# Designing a minibinder against a gammaproteobacterial sulfotransferase family protein

The binder covers a mostly helical surface of the target, where exposed leucines lie among charged and polar side chains, together with a neighbouring loop. The binder itself is a small helical protein of 69 residues.

Target sequence: MSSIEPEEKIFCIGFHKTGTKSLAAALTELGYRVHGPAWTQDQQVCRSLDQLQERAFSVIEAYDAFQDNPWPLLWESLRASYPKARFILTWREADRWLSSAVRYFGHQKTPMRALIYGEDAASPIGYEQRYLQRYSAHNNAVRAAFKGAENFLELNFEQEAGWKALCDFLHKPLPKMPFPHKNKGD

Starting binder: MENFEGFDEIQLAMLKLVERYGKENDEFPGEDLEELAEYLKEFMAENEDFSLAEFAEKYREYKAKKAKQ

Predicted complex (target, then binder):
């Protein structure tokens, strides 16, 4: 198999719980090799952003599309290293995002969430304001950096985003099947 | 959800979450929404980290003290 060209890479940099599983299923249906999430429970890899980035960059050649952790955390390095790649920000209204995070993660702690939100906030209950602040800051920073960029797409699956927006962005024909809806882990 | 003037995105999101918590746990009667919102805004300014259950406990204490005045 030949290497995938840098401009053919698709980096999905929306935070977890923004419909990333549905996007991954859609990209798989379009023929992309999708990576992520990964290393969420790996204490060594998650001890620093630098360690995580080193590991993540080592797998880029083997895949076409990248979604869920660690990929949103690395968006700045990915933008700098792959400036012509396609970037997708999945998002939800902040309260709906946090409700999903609380429901899904509960009191479960992971090294990845410790890295994202702080050692004391590896699970969201008791730290809802900090989670909201981190989520909103991420989306705002991404939007500001990609303002006006043609290689950037925002998707909110609660607002009827589906095949048309994605396929137009990727220059792919519309599939005949309905857009995937993955309710688990949303 | 109602928009409250003077509330930022984080405050509004937290208010929606508190309101949802109240419905699920029979807390925060709806007649008090404006009072709840203002209390939450001040509580968030003074408390960086807290659970919704901790907030509910403090709000109940606040309301109990206010009812004795």

All structures and binding effects here are computed, so however plausible they look, they remain unmeasured predictions.

The binder's first helix lies across target Ala94, Asp95, Leu98, Ser99 and Leu132. The loop between its second and third helices meets the target from Gly126 to Arg130. Each mutant is built on the running best, initially the starting binder, and compared with it.

## The first helix and the binder loop

The first mutant changes alanine 13 to glutamate. Binder Ala13 rests against target Ala94, Asp95 and Leu132. On this prediction, the mutation would make binding weaker. No reliable pose emerges, perhaps because a longer, acidic side chain fits poorly between a leucine and an aspartate.

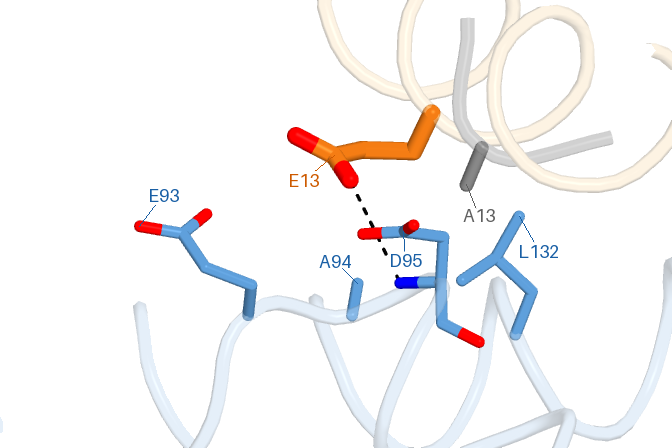
Alanine 13 to glutamate near target Ala94, Asp95 and Leu132, with the old side chain gray, the new one orange and target residues blue. Throughout, dashed lines are the polar contacts of just the one model drawn; the text goes by what most predictions agree on, which may be fewer bonds.

Binder Ser51, in the loop, only grazes target Ile125, Gly126 and Glu128. If serine 51 is changed to phenylalanine, the binder is expected to bind worse. The model cannot place it confidently, and the light original contacts do not explain why.

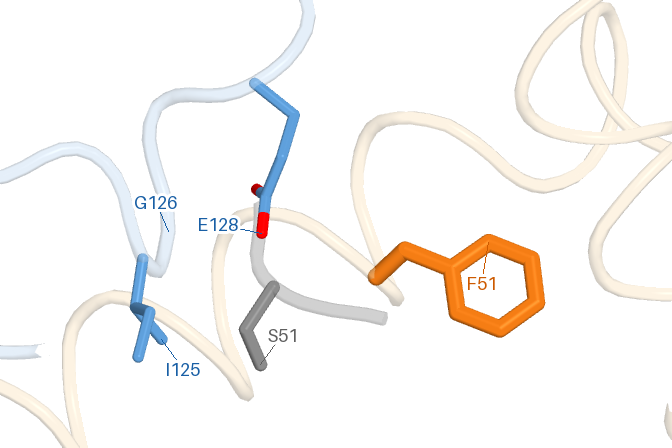
Serine 51 to phenylalanine, overlaid on the earlier pose beside target Ile125, Gly126 and Glu128.

Next, alanine 13 to tyrosine is paired with leucine 52 to histidine. Binder Ala13 sits on target Ala94, Asp95 and Leu132, while binder Leu52, in the third helix, brushes target Glu128. In silico, affinity declines relative to the running best, and the pose is uncertain. Crowding at position 13 is plausible, but either mutation could be responsible.

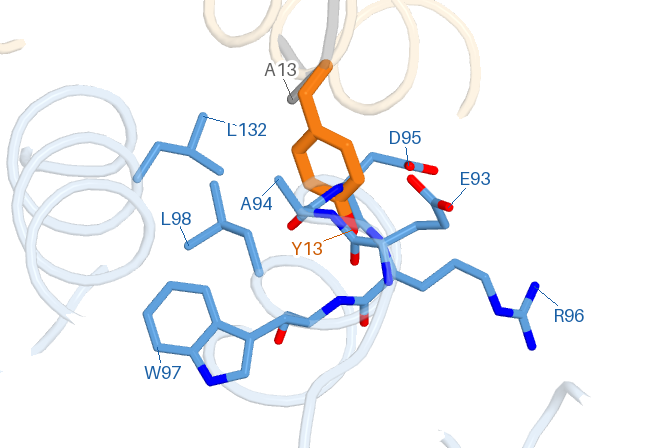
Alanine 13 to tyrosine, overlaid on the earlier pose near target Ala94, Asp95 and Leu132.

Leucine 17 to proline replaces a side chain lying against target Asp95, Leu98 and Ser99. On this prediction, binding would be weaker. No dependable complex forms in the model. Proline lacks the backbone NH that a helix needs, so it probably distorts the first helix as well as removing the leucine's packing.

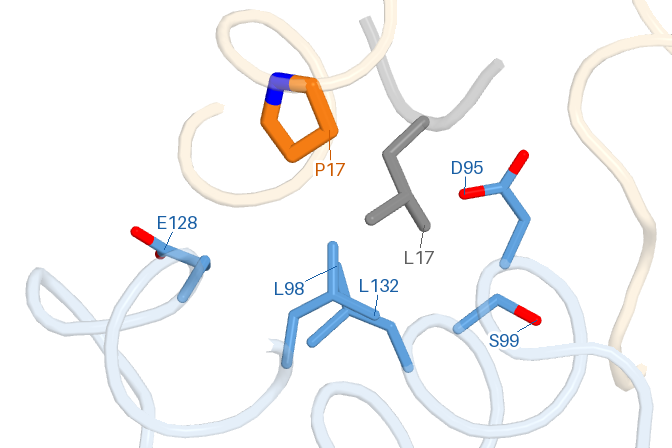
Leucine 17 to proline beside target Asp95, Leu98 and Ser99.

Glutamate 9 to leucine comes with serine 51 to alanine. Binder Glu9 makes glancing contact with target Ala94 and Ser136, as binder Ser51 does with the target loop. With both mutations, the binder is predicted to bind worse and has no settled pose. Both remove polar groups, but the contacts reveal no clear cause.

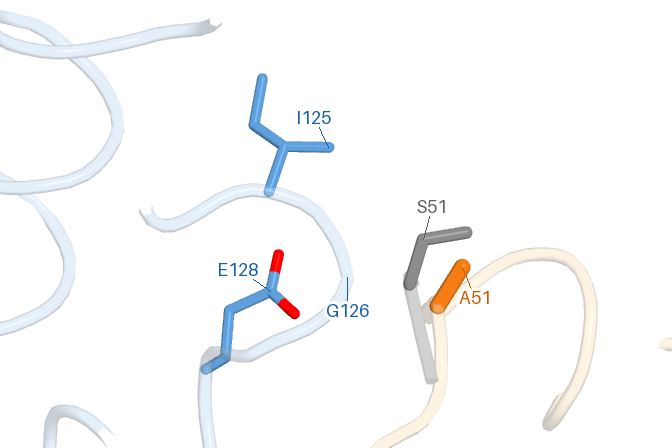
Serine 51 to alanine beside target Ile125, Gly126 and Glu128.

## Around target Gly126 to Arg130

Binder Asp49 leans on target Tyr127 and forms a salt bridge with target Arg130, while lying near the like charge of target Asp120. The mutation is aspartate 49 to glutamate. Computed affinity falls below the running best, with no trustworthy pose. The negative charge remains, and the extra length may suit this spot poorly.

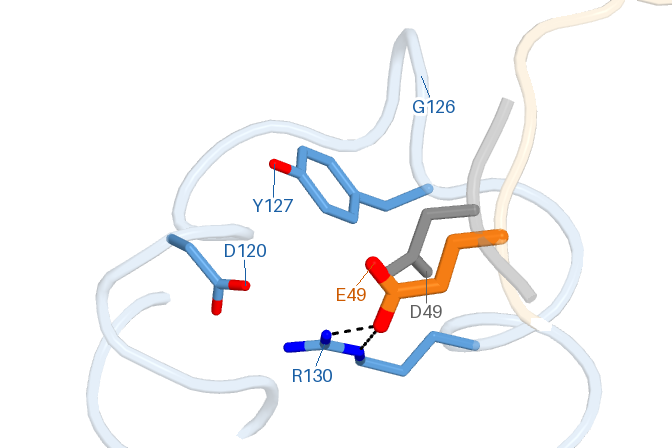
Aspartate 49 to glutamate among target Asp120, Tyr127 and Arg130.

Alanine 13 to asparagine and aspartate 49 to leucine together alter the contact with target Ala94, Asp95 and Leu132 and the one with target Tyr127 and Arg130. The prediction is weaker binding, with an unresolved pose. One mutation adds polar bulk and the other removes a polar group, and their effects cannot be separated.

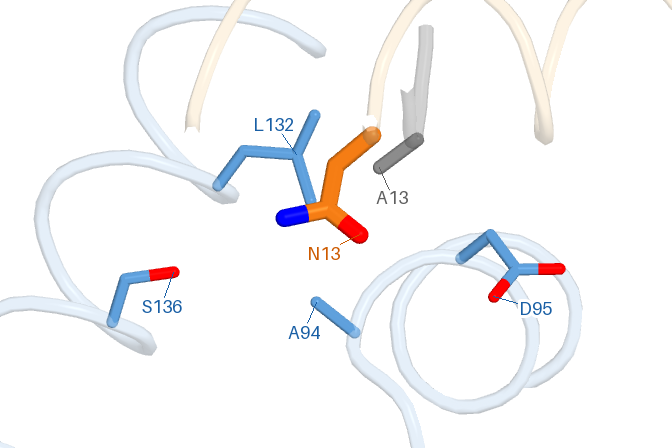
Alanine 13 to asparagine near target Ala94, Asp95 and Leu132.

Glutamate 9 to aspartate shortens a side chain at the fringe of target Ala94 and Ser136, and methionine 44 to aspartate replaces one that rests on target Gln129. If both are made, the binder is expected to bind worse. Its placement is uncertain. Lost methionine packing may contribute, though neither mutation is tested alone.

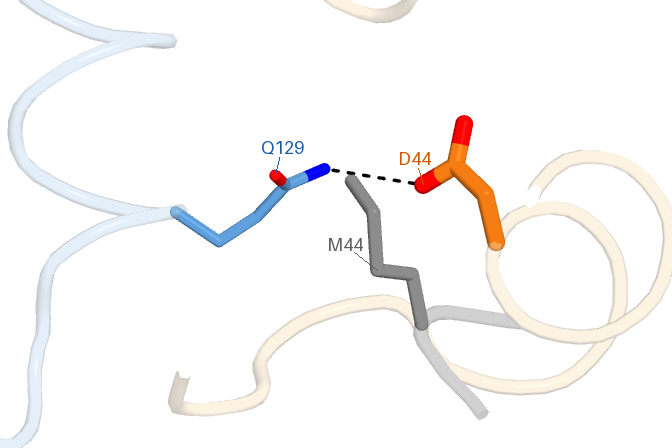
Methionine 44 to aspartate beside target Gln129.

Phenylalanine 50 to tryptophan changes a binder residue whose backbone hydrogen-bonds to that of target Gly126. In silico, affinity is on par with the running best, which stays unchanged. Trp50 keeps that bond and adds one to target Gln129, and binder Ile10 reaches target Ser136. Binder Glu48 loses its backbone hydrogen bond to Gln129, so gains and losses may cancel.

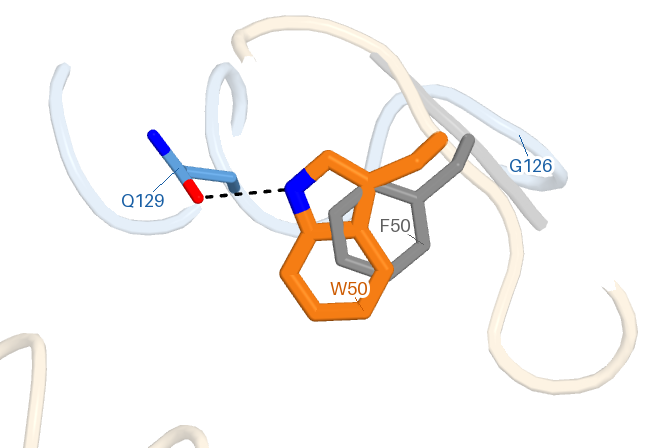
Phenylalanine 50 to tryptophan beside target Gly126 and Gln129.

Aspartate 49 to asparagine alters the residue that touches target Tyr127 and lies near target Asp120 and Arg130. On this prediction, binding would be far stronger, and the mutant becomes the running best. Asn49 still rests on Tyr127, but both the salt bridge and the like-charge contact disappear. Elsewhere, binder Glu9 gains a hydrogen bond to target Asn140, and binder Ala13 leaves target Asp95. Asparagine keeps aspartate's size and polarity without its charge, which suggests that repulsion from Asp120 outweighs the benefit of the bridge.

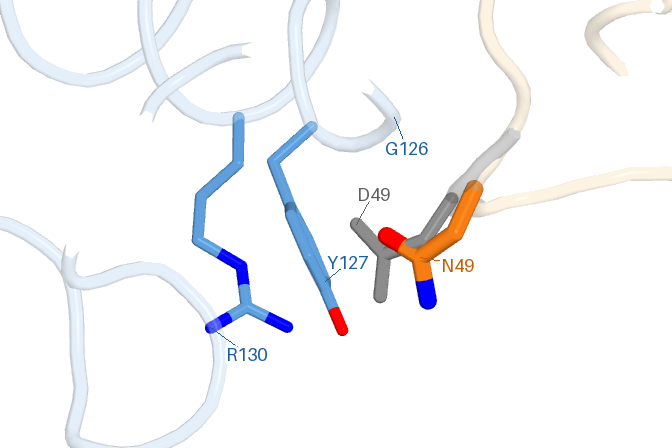
Aspartate 49 to asparagine beside target Gly126, Tyr127 and Arg130.

## Contacts at target Asp95 and Gly126

Alanine 13 to valine is combined with arginine 20 to lysine. Binder Ala13 now rests on target Leu132. Binder Arg20 forms a salt bridge with target Asp95 and a hydrogen bond to target Ser99, close to the like charge of target Arg96. With these mutations, the binder is expected to bind far worse, and no firm pose is found. Valine may crowd the interface, or lysine may fail to reproduce arginine's hydrogen bonding.

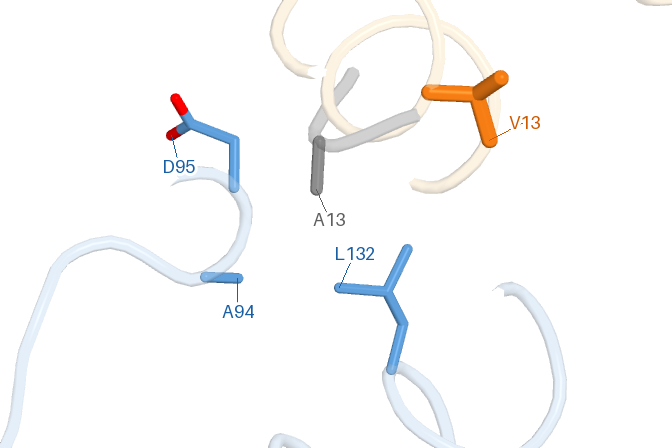
Alanine 13 to valine, overlaid on the earlier pose near target Ala94, Asp95 and Leu132.

Phenylalanine 50 to isoleucine revisits the backbone link to target Gly126. Modelled affinity drops far below the running best. Ile50 loses that link, instead touching target Gln129 and hydrogen-bonding to it through the backbone. Binder Ala13 regains target Asp95, while binder Glu9 loses target Asn140. An aromatic side chain may help hold the loop in position against Gly126.

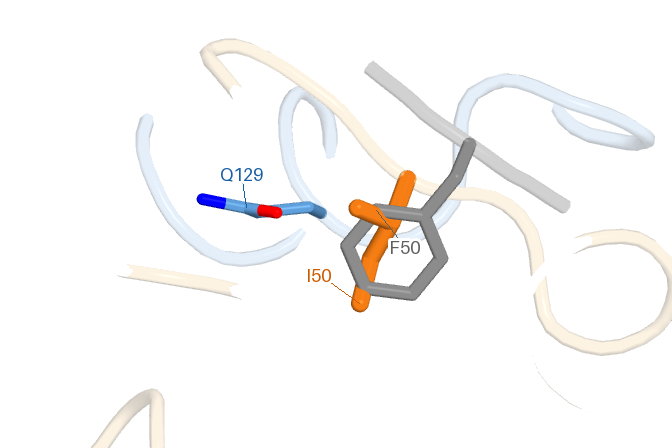
Phenylalanine 50 to isoleucine beside target Gln129, with the old binder overlaid on the new pose.

Glutamate 9 to isoleucine accompanies phenylalanine 50 to tryptophan. Binder Glu9 hydrogen-bonds to target Ser136 and Asn140, and binder Phe50 to target Gly126. On this prediction, the pair would make binding far weaker, with no convincing pose. Tryptophan's earlier neutral result casts suspicion on the isoleucine, but that result comes from a binder carrying Asp49, so the cause stays open.

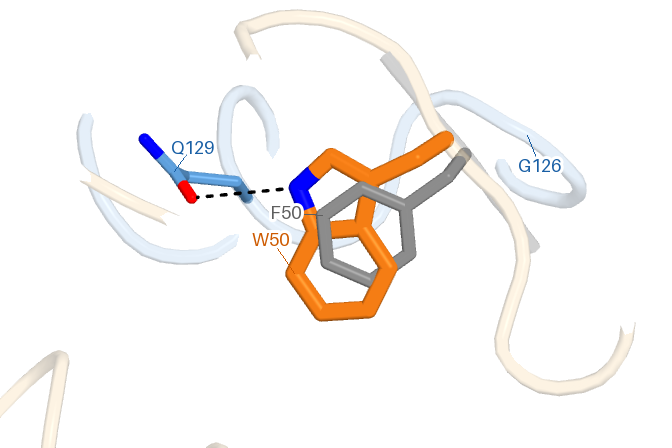
Phenylalanine 50 to tryptophan near target Gly126 and Gln129.

Arginine 20 to proline and phenylalanine 50 to glycine change the residues bonded to target Asp95 and Ser99 and to target Gly126, respectively. If both are made, the binder is predicted to bind worse. Pro20 makes no lasting contact, and the Gly50 backbone bonds to target Gln129 instead. Binder residues 9, 10 and 13 gain packing, but the contacts of binder Glu9, Leu17 and Asn49 with target Asn140, Ser99 and Tyr127 are lost. The binder appears to shift, and either mutation could drive that.

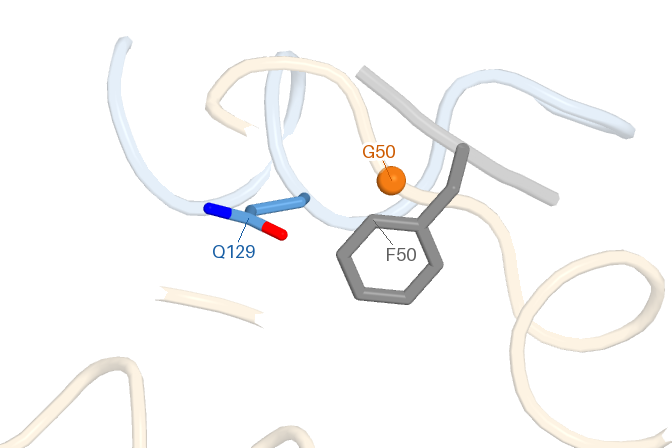
Phenylalanine 50 to glycine beside target Gln129, with the old binder overlaid on the new pose.

## Around target Glu128 and the edges of the site

Leucine 17 to tyrosine replaces a side chain now resting on target Leu98 and Ser99. In silico, affinity improves, making this the running best. Tyr17 keeps both contacts and extends to target Glu128, although binder Glu9 loses its bond to target Ser136. The longer aromatic side chain probably helps by spanning two target helices.

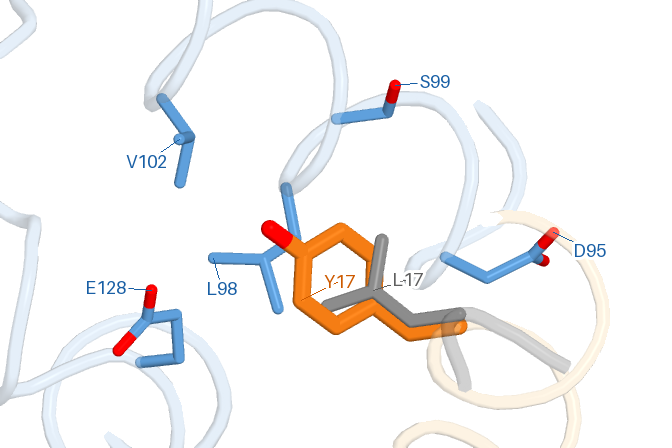
Leucine 17 to tyrosine among target Leu98, Ser99 and Glu128.

Glutamate 48 to proline alters a binder loop residue that only skims target Gln129 and Arg130. The prediction is far weaker binding, without a credible pose. Such light contact does not account for the loss, but proline may force the loop out of the shape that presents binder Asn49 and Phe50.

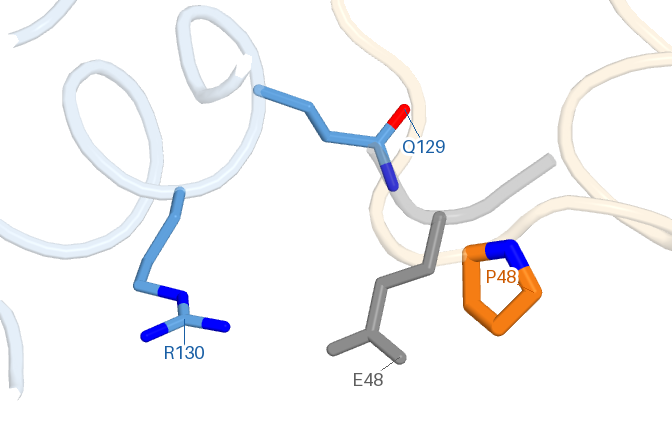
Glutamate 48 to proline, overlaid on the earlier pose beside target Gln129 and Arg130.

Proline 29 to glutamate is made with leucine 52 to alanine. Binder Pro29 has no persistent target contact, and binder Leu52 now lies against target Glu128. With both, the binder is expected to bind better, and this mutant becomes the running best. Glu29 also lacks steady contact, while the Ala52 backbone hydrogen-bonds to Glu128. Binder Tyr17 gains a hydrogen bond to Glu128 too, and binder Glu24 forms a salt bridge with target Arg103. Alanine may make room for the target glutamate, but the credit belongs to the pair.

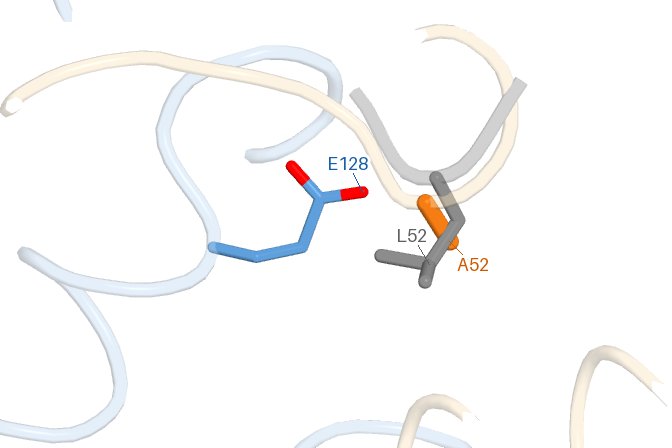
Leucine 52 to alanine beside target Glu128.

Glutamate 9 to phenylalanine replaces the binder's hydrogen-bond partner for target Asn140. Computed affinity is about level with the running best, which is retained. Phe9 lies against target Ser136, binder Tyr17 picks up target Val102, and binder Met14 loses target Gln129. New packing may offset the missing hydrogen bond, which therefore seems dispensable.

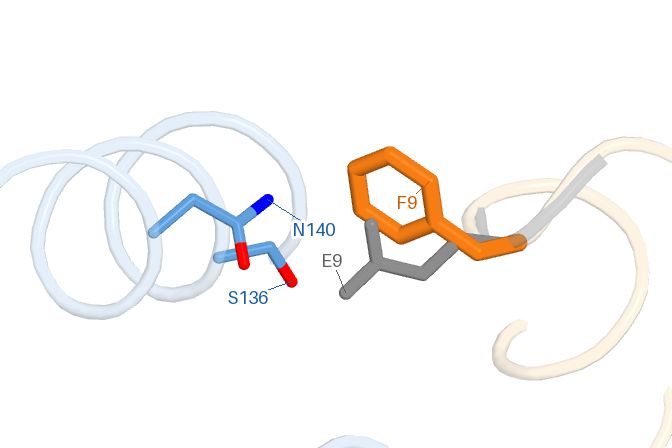
Glutamate 9 to phenylalanine near target Ser136 and Asn140.

## The whole interface

The best design overall carries aspartate 49 to asparagine, leucine 17 to tyrosine, proline 29 to glutamate and leucine 52 to alanine. It has a confidently modelled interface and is predicted to bind far better than the starting binder.

Final binder: MENFEGFDEIQLAMLKYVERYGKENDEFEGEDLEELAEYLKEFMAENENFSAAEFAEKYREYKAKKAKQ

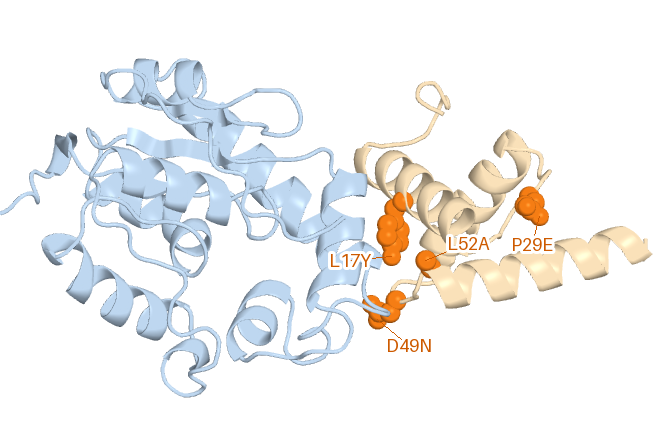
The final complex, with the target pale blue, the binder pale orange and side chains that differ from the start as orange spheres.

Along the first helix, the predictions favor binder Ile10, Ala13 and Met14 against target Leu132. Position 13 appears to need a small side chain: every larger one accompanies weaker predicted binding, though only glutamate is tested alone. Position 17 favors tyrosine, whose ring covers target Leu98 and Ser99 and whose hydroxyl can reach target Glu128. Binder Arg20 and Glu24 supply opposite charges to target Asp95 and Arg103. Position 9 accepts glutamate or phenylalanine.

At the loop, the predictions favor a short, neutral, polar residue at binder position 49 against target Tyr127, and an aromatic residue at 50 that preserves the backbone bond to target Gly126. The best design also keeps binder Met44 on target Gln129 and Ser51 in the loop, with Ala52, introduced alongside Glu29, offering its backbone to target Glu128. The predictions argue against negative charge at binder position 49, isoleucine at 50, phenylalanine at 51, and proline at 17 or 48.